# Designing a minibinder for a DUF4304 protein

A phenylalanine set among leucines on a helical stretch marks this site on the target, a DUF4304 domain-containing protein from Pseudomonadota. Loops with charged and aromatic side chains lie alongside. Every structure and outcome described here is a computer prediction, and none has been checked by experiment.

The target sequence is: MGNTTELRREIKRVFVPFAEVRGFNLDQRHSPQFFEFRRIIDGELHLFDIQWEKYGKPRFVVNFGKSPAEGVEFNGEMLSPDQVSPAHCSVKGRLQPGKGRMTSSWFRQDKPLFVRLLSRESLYPPGQVVGQLIALFPELEAYWRGSGNTGSHLRLFQLPLSEKRNAV

The starting binder, 67 residues long, is: MTLEELKQRVEALEPQLTTELQRRIHKGMLDAYDAYMAGFDKEAEEDFFADLYGAYEGLKALIRASQ

A model of the two together, with the target as the first chain:
């Protein structure tokens, strides 16, 4: 029930090569809750991570950001590009499968409450979830290019995540 | 809107329910709320809220479709 193994495997099998062809490098140096992706294009660091649900439910969110290719200053210390995550960026957000701020941010195999109440099937196939991520990824590409498309599946944060964490 | 305010909006739909499907969904939503509150996990509240809100909007759509 709370098993992410198949979804993690599908991410590595299908999504990671998709991201690598686009210049991203996977970094798994943190706890098993994060798959981090970074690339540098035209002096800019493009960032996103797949953040797995804390209790092992088969779902993840996608956080993104961008920074100068040199890195960012965070808490008085200069972070090199390989140390930067979306939480360190002043410009950041989430890519989400639904539209609008009241929809879920989760890419998920475990069906939403409404769907479960209409149906008895408990899980979407992992390929469907990864396919959804791939289909929506162009909105992130458009964001990083600065093309003016805010994308209906992008949720930008009003405050930087690092400021919220520091304030708590 | 708080989770409690959302729960109250769900309860307020009860007089508008006209089909067995609508009533089953409505009960399932309130049962899910009770289960969440019994196991209360502050870190999961935002996720549960989104789930309940989506179901609330879905049930409203079903009610409108039946009128």
């Amino acid at each position: 029930m709370g098993n992410t193994t198949e979804l993690r495997r599908e991410i590595k099998r299908v999504f990671v090569p998709f991201a690598e062809v686009r210049g991203f490098n996977l970094d798994q140096r943190h706890s098993p809750q994060f798959f981090e992706f970074r690339r540098i294009i035209d002096g800019e660091l493009h960032l996103f991570d797949i953040q797995w649900e804390k209790y092992g439910k088969p779902r993840f969110v996608v956080n993104f950001g961008k920074s100068p290719a040199e890195g960012v200053e965070f808490n008085g210390e200069m972070l090199s590009p390989d140390q930067v995550s979306p939480a360190h960026c002043s410009v950041k957000g989430r890519l989400q499968p639904g539209k609008g701020r009241m929809t879920s941010s989760w890419f998920r195999q475990d069906k939403p409450l409404f769907v479960r109440l209409l149906s008895r099937e408990s899980l979407y196939p992992p390929g469907q979830v990864v396919g959804q991520l791939i289909a929506l990824f162009p909105e992130l590409e458009a964001y990083w290019r600065g093309s003016g498309n805010t994308g209906s599946h992008l949720r930008l944060f009003q405050l930087p995540l690092s400021e919220k964490r520091n304030a708590v | 809107m708080t989770l409690e305010e959302l729960k109250q909006r769900v309860e307020a739909l009860e007089p508008q329910l006209t089909t067995e499907l609508q009533r089953r969904i409505h009960k399932g939503m309130l049962d899910a709320y009770d289960a969440y509150m019994a196991g209360f996990d502050k870190e999961a509240e935002e996720d549960f809220f989104a789930d309940l809100y989506g179901a609330y909007e879905g049930l409203k759509a079903l009610i409108r479709a039946s009128q």

Initially, binder Leu21, Ile25, Ala32, Ala55 and Leu62 cover the patch formed by target Leu113, Phe114, Leu117 and Leu118. A binder loop and the third helix meet the target's loops. Mutations are always in the binder, and each design is built from the running best and compared with it.

1. What happens when Gly28 goes to Ala, Asp51 to Glu and Gly58 to Asn? The glycines graze target Leu117 and Phe114, respectively, while Asp51 forms a salt bridge with target Arg108 and rests against target Leu113. Predicted affinity falls, and the binder has no reliable placement. Larger residues may crowd the hydrophobic patch, but the mutations cannot be judged separately.

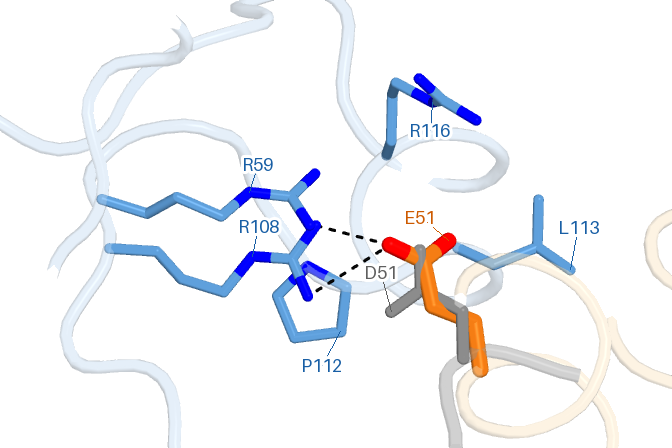
Asp51 to Glu near target Arg59, Arg108 and Leu113, with the old side chain gray, the new one orange and target residues blue, as in all the close-ups. Dashes in these pictures mark polar contacts in a single prediction; some don't hold up in repeat predictions, and the text doesn't count them.

2. How does the binder fare with Arg24 to Met, Glu43 to Lys and Glu46 to Arg? Arg24 brushes target Leu117 and Leu118, loop residue Glu43 pairs with target Lys54, and Glu46 has no regular partner. The modelled interaction gets weaker, and its geometry is uncertain. Turning acids into bases near the target's lysines and arginines could cause repulsion, though no single mutation is isolated.

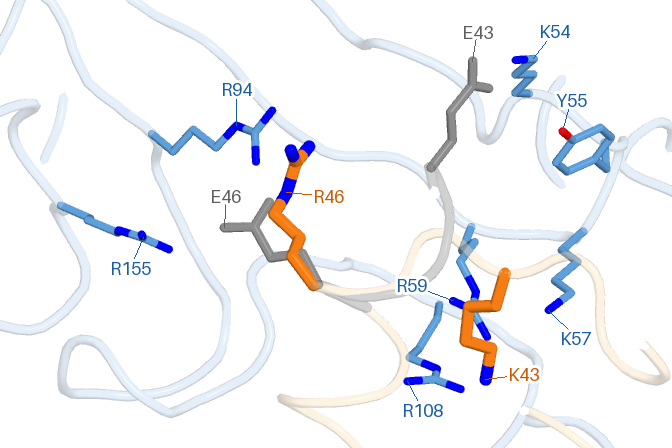
Glu43 to Lys and Glu46 to Arg, shown with target Lys54, Lys57 and Arg59.

3. What does Asp51 to Leu do? The aspartate, in the third helix, touches both charged Arg108 and nonpolar Leu113 of the target. Predicted affinity drops, with no dependable model of the complex. Leucine might suit Leu113, but it cannot pair with the arginine, which probably matters more.

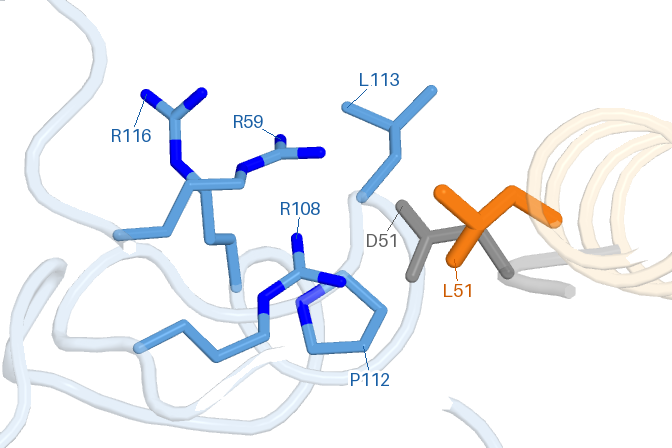
Asp51 to Leu beside target Arg108, Pro112 and Leu113.

4. And Asp51 to His? This replaces the same partner of target Arg108 and Leu113 with a polar ring. The modelled interaction weakens, and the binding mode is unresolved. Histidine can form hydrogen bonds, but it is bulkier and usually uncharged, so it is presumably a poor substitute for a carboxylate.

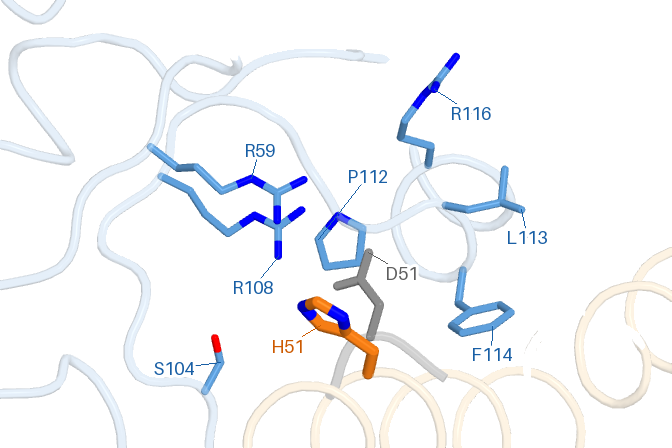
Asp51 to His among target Arg59, Arg108 and Leu113.

5. What follows from Met1 to His? The methionine sits at the binder's tip, with no lasting target contact. Predicted affinity is essentially unchanged. Histidine finds no partner either, and a salt bridge that appears between binder Asp47 and target Arg59 brings no clear gain. The starting design remains the running best.

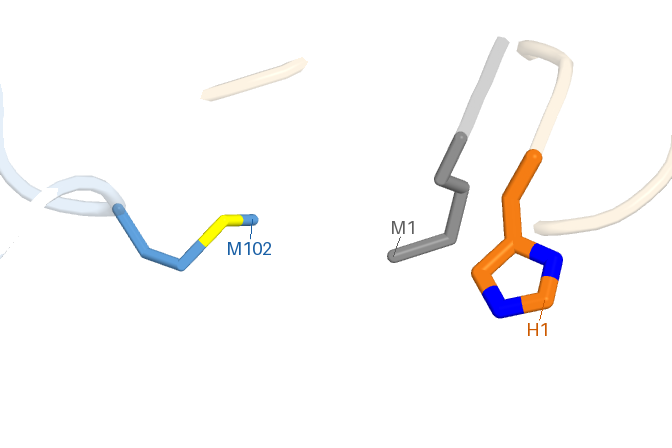
Met1 to His, with target Met102.

6. What is the effect of Leu21 to Asn? This leucine, in the second helix, lies against target Leu118. The modelled interaction holds about level. Asparagine gives up the contact, suggesting that this edge of the patch contributes little. The mutation is not kept.

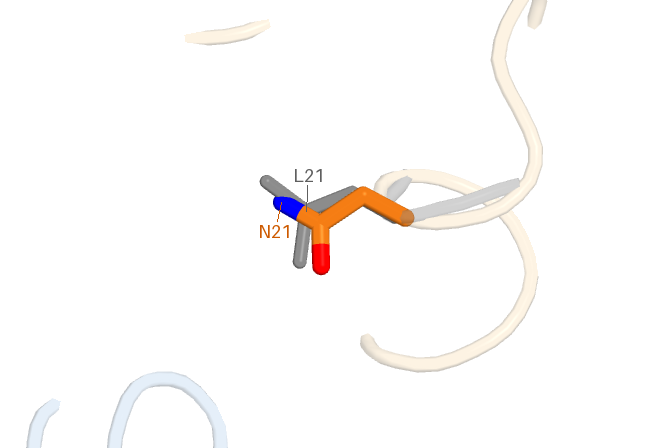
Leu21 to Asn, with no target residue close enough to draw.

7. What comes of shortening Glu43 to Asp? The glutamate reaches from the binder's loop to target Lys54. Predicted affinity rises sharply, and this becomes the running best. Asp43 instead pairs with target Arg59 and leans on target Lys57, although it also approaches the like charge of target Glu53. Binder Asp41 trades its packing against target Tyr55 for a salt bridge with Lys57. Binder Lys42 now lies against that tyrosine and makes a backbone hydrogen bond with Lys57. The shorter side chain seems to let the whole loop settle differently.

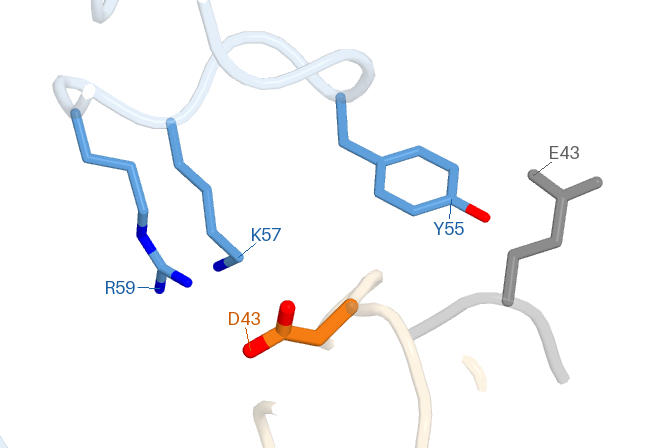
Glu43 to Asp beside target Tyr55, Lys57 and Arg59.

8. How do Ile25 to Glu, Asp43 to Glu and Leu59 to Lys work together? Ile25 nestles against target Phe114, Leu117 and Leu118, Asp43 meets target Lys57 and Arg59, and Leu59 skims Phe114. The modelled interaction gets much weaker, leaving no trustworthy arrangement. Charges on the hydrophobic face are probably costly to bury, but this design also reverses the gain at position 43.

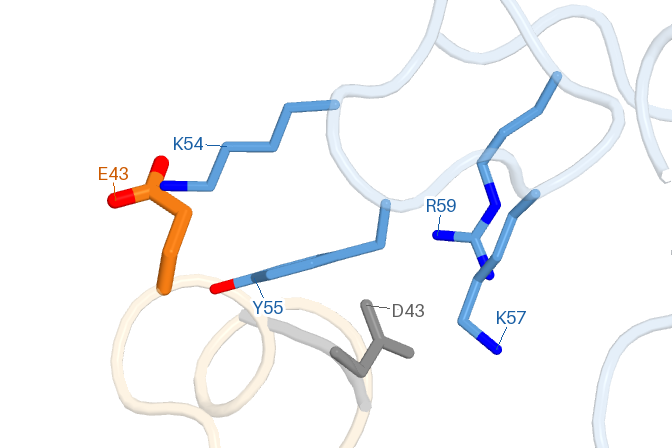
Asp43 to Glu, shown with target Lys54, Tyr55, Lys57 and Arg59.

9. What about Asp51 to Glu by itself? This keeps the charge of the residue touching target Arg108 and Leu113 and lengthens it by one carbon. Predicted affinity falls steeply, and the binder cannot be placed with confidence. Charge alone is evidently insufficient: in these surroundings, the longer side chain may position its carboxylate poorly.

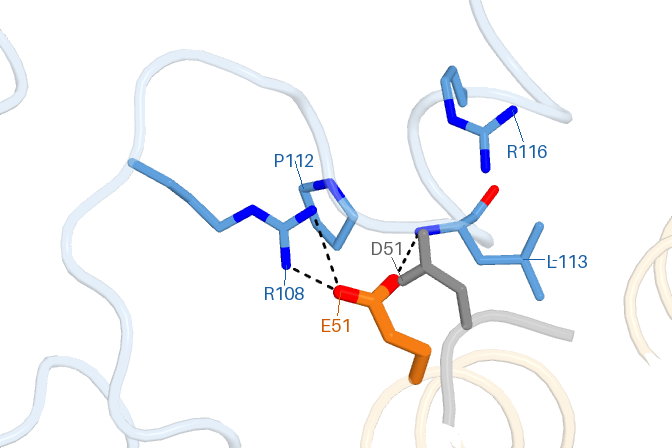
Asp51 to Glu near target Arg108, Pro112 and Leu113.

10. What results from Asp41 to Lys? The aspartate forms the loop's salt bridge with target Lys57. The modelled interaction gets weaker. Lys41 ends up near the like charge of target Arg116, and binder Asp43 moves away from target Lys57 and Glu53. Exchanging an attraction for a repulsion is the likely cause.

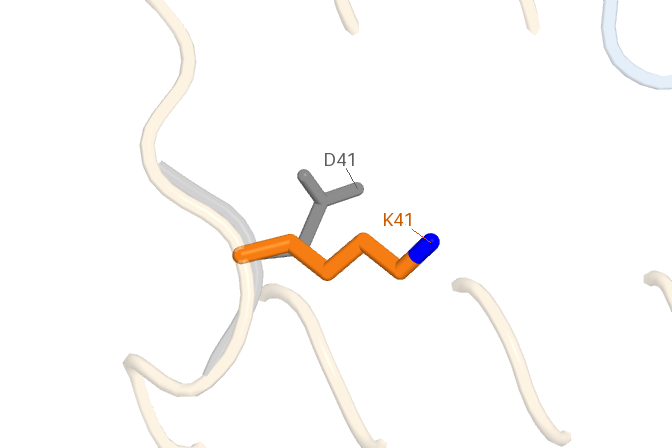
Asp41 to Lys, with no target residue within drawing range.

11. And the opposite charge swap next door, Lys42 to Glu? The lysine packs against target Tyr55 and has a backbone hydrogen bond with target Lys57. There is a large fall in predicted affinity. Glu42 makes no lasting contact, binder Asp41 switches from Lys57 to target Lys54, and binder Asp43 leaves Lys57 too. Lysine's long hydrocarbon stem may hold the loop against the tyrosine ring, a job glutamate does less well.

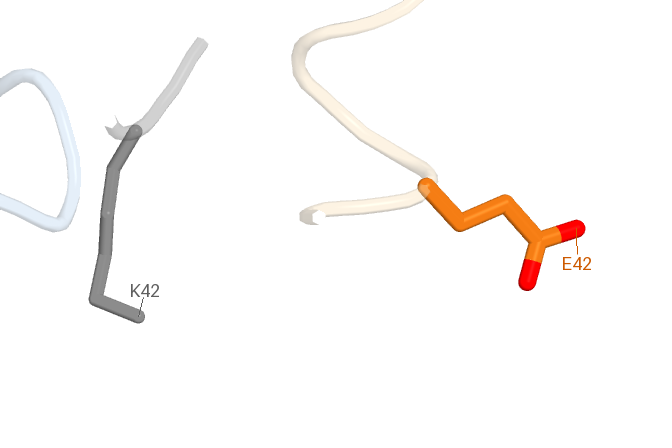
Lys42 to Glu, with no target residue near enough to appear.

12. What does Met29 to Gln bring? The methionine, in the second helix, only grazes target Leu113 and Leu117. The modelled interaction weakens greatly, and no convincing complex emerges. Such light contacts hardly explain this, although a polar amide could disturb the binder's own packing behind the interface.

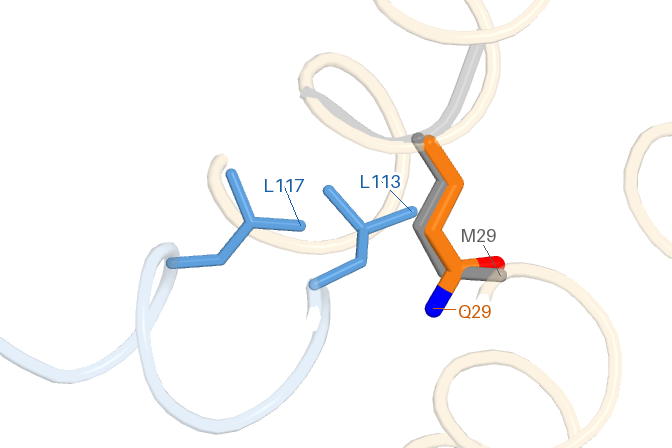
Met29 to Gln beside target Leu113 and Leu117.

13. How does Leu52 to Phe turn out? The leucine, in the third helix, makes glancing contact with target Leu113. Predicted affinity drops a long way. Phenylalanine touches Leu113 just as lightly, while binder Asp41 and Lys42 lose their hold on target Lys57 and Tyr55. The larger ring may shift the helix and the loop leading into it.

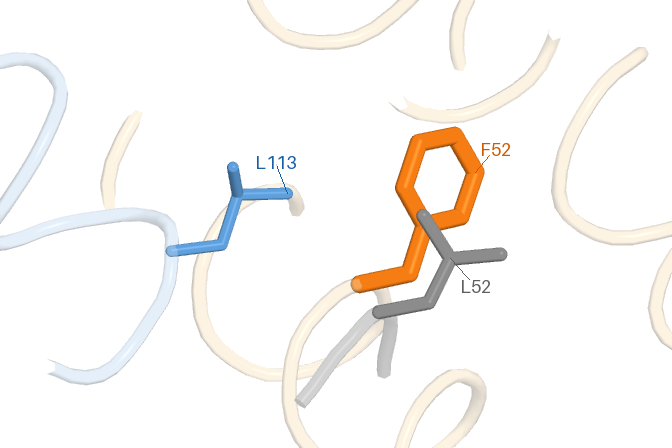
Leu52 to Phe next to target Leu113.

14. What happens with Met29 to Ile? Here the residue skimming target Leu113 and Leu117 stays hydrophobic but becomes branched. The modelled interaction is weaker. Isoleucine keeps those light contacts, yet the binder's loop slips back toward its starting arrangement: Asp41 returns to target Tyr55, Asp43 pairs with target Lys54, and Lys42 disengages. Taken with the glutamine result, this suggests that methionine's shape and nonpolar character both matter.

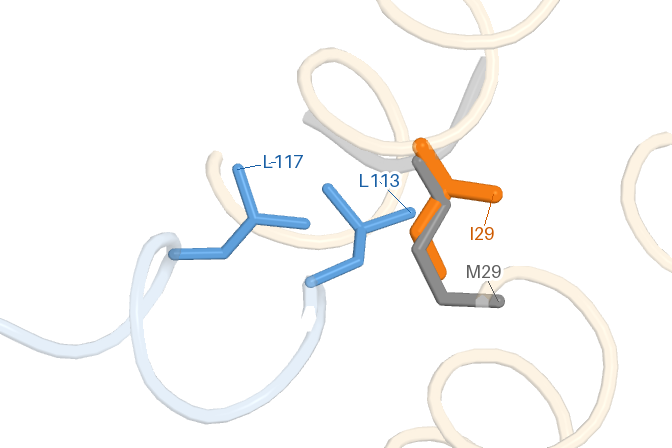
Met29 to Ile beside target Leu113 and Leu117.

15. Where do Leu21 to Lys, Ala32 to Pro and Leu52 to Ile lead? Leu21 touches target Leu118, Ala32 sits against target Leu113, and Leu52 brushes that same Leu113. Predicted affinity is much lower, with the binder's position in doubt. Proline is a natural suspect because it interrupts a helix's backbone hydrogen bonds, but the other mutations may contribute.

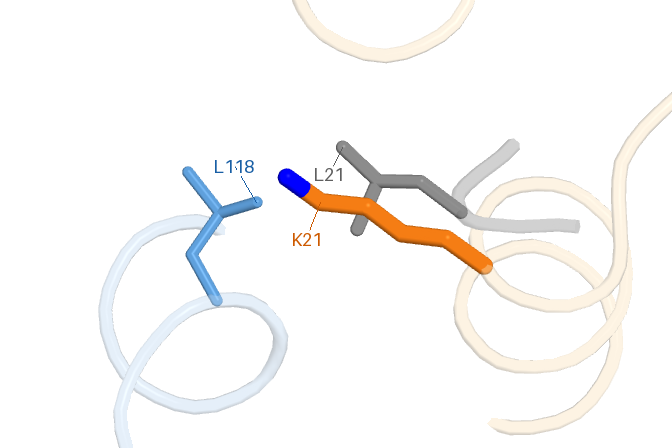
Leu21 to Lys near target Leu118.

16. What do Arg24 to Phe, Gly28 to Tyr and Gly58 to Phe do? Arg24 has no steady partner in the running best, while the glycines lie just within reach of target Leu117 and Phe114, respectively. The modelled interaction gets far weaker and has no well-defined geometry. Aromatic rings often suit hydrophobic surfaces, but the glycine positions may leave no room for them. Their separate effects are unknown.

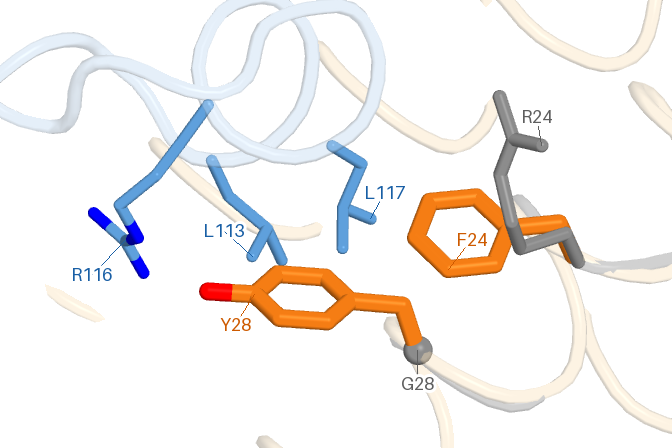
Gly28 to Tyr and Arg24 to Phe, shown with target Leu113, Arg116 and Leu117.

17. What is the result of Asp43 to Met? The aspartate pairs with target Arg59 and rests on target Lys57, close to target Glu53. Predicted affinity rises, making this the running best. Methionine still packs against Lys57, though the salt bridge goes, as does binder Lys42's backbone hydrogen bond. Nonpolar contact with the lysine's stem, free of repulsion from Glu53, seems to outweigh those losses.

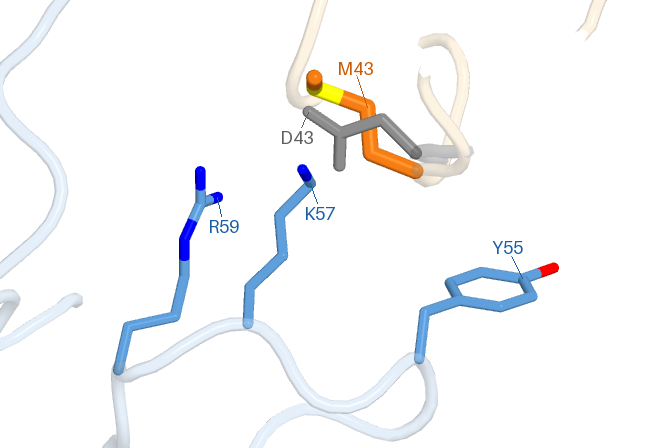
Asp43 to Met beside target Tyr55, Lys57 and Arg59.

18. How does the binder respond to His26 to Gln, Asp51 to Glu and Gly54 to Glu? His26 has no regular target contact, Asp51 meets target Arg108 and Leu113, and Gly54 grazes target Phe114. The modelled interaction gets stronger, and all three mutations enter the running best. Glu51 forms salt bridges with target Arg59 and Arg108, touches target Thr103 and hydrogen-bonds to the backbone of Leu113. Glu54 lies against Thr103 and hydrogen-bonds to its side chain and backbone, while Gln26 has no partner. Binder Ala50 and Tyr53 gain contact with target Met102, and binder Asp47 leaves target Trp106 and approaches the like charge of target Glu53. Since Glu51 alone lowers predicted affinity in design 9, its fit probably depends on its company, perhaps Glu54 or the inherited Met43. No single mutation can take the credit.

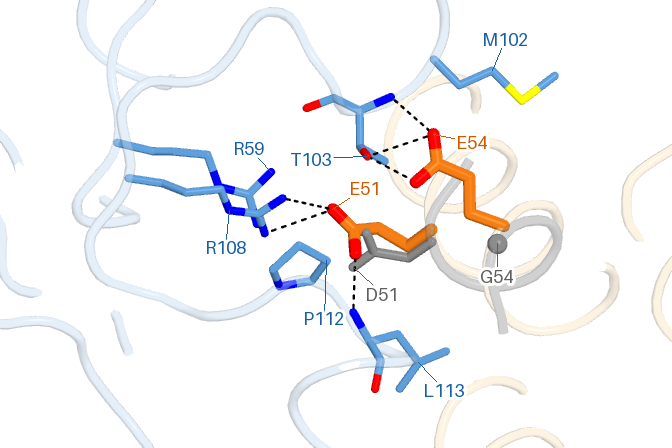
Asp51 to Glu and Gly54 to Glu among target Arg59, Thr103, Arg108 and Leu113.

19. What follows from Asp47 to Gly, Glu54 to Ile and Leu59 to Pro? Asp47 sits near target Glu53, Glu54 hydrogen-bonds to target Thr103, and Leu59 lightly touches target Phe114. Predicted affinity falls heavily, and no reliable placement remains. Isoleucine cannot make glutamate's hydrogen bonds, and glycine and proline both tend to destabilize helices. Together these costs may swamp any relief from removing the charge at position 47.

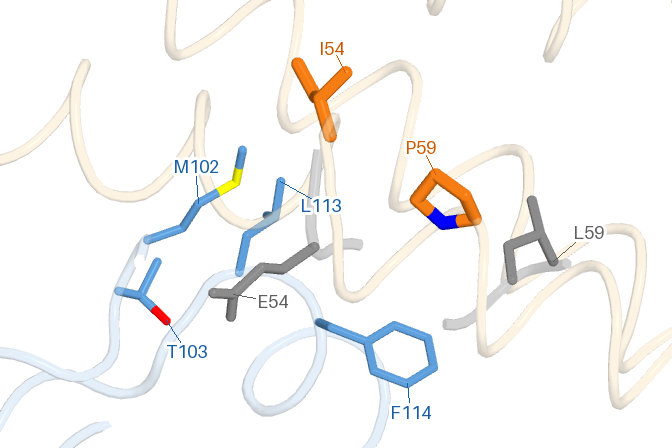
Glu54 to Ile and Leu59 to Pro, shown with target Met102, Thr103, Leu113 and Phe114.

The best overall is design 18, with a confidently modelled interface and much higher predicted affinity than the start. It carries His26 to Gln, Glu43 to Met (by way of Asp), Asp51 to Glu and Gly54 to Glu.

Its sequence is: MTLEELKQRVEALEPQLTTELQRRIQKGMLDAYDAYMAGFDKMAEEDFFAELYEAYEGLKALIRASQ

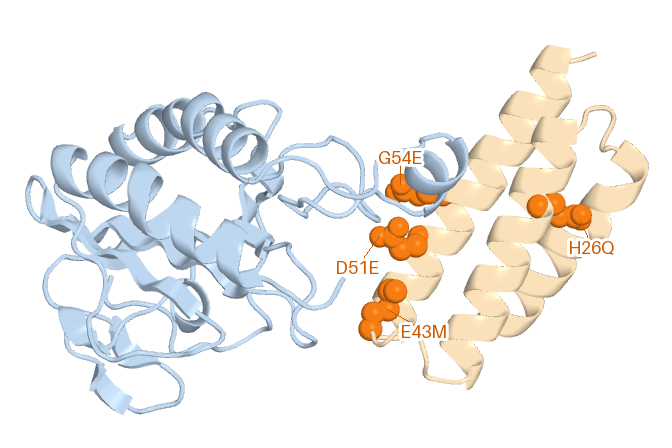
The whole final complex, with the target pale blue, the binder pale orange and side chains that differ from the start as orange spheres.

What does this target want from a binder? Over target Leu113, Phe114, Leu117 and Leu118, the predictions favor a close-fitting nonpolar face, supplied by binder Ile25, Ala32, Ala55 and Leu62. Binder Leu21, at the edge, appears dispensable, whereas Met29 and Leu52 are sensitive to replacement despite their light contacts.

In the binder's loop, the predictions favor an acid at 41 for target Lys57, lysine at 42 against target Tyr55, and uncharged methionine at 43 along Lys57. In the third helix, binder Phe49, Ala50 and Tyr53 cover target Met102, and position 51 calls for an acid facing target Arg108. Aspartate serves in the earlier designs, while glutamate is favored only in the final combination, where binder Glu54 engages target Thr103.

The predictions argue against reversing the charge at binder position 41 or 42, removing the acid at 51, or enlarging Leu52. Less certainly, because these mutations come only in groups, they also disfavor charges on the hydrophobic face, larger residues at Gly28 and Gly58, and prolines within the helices.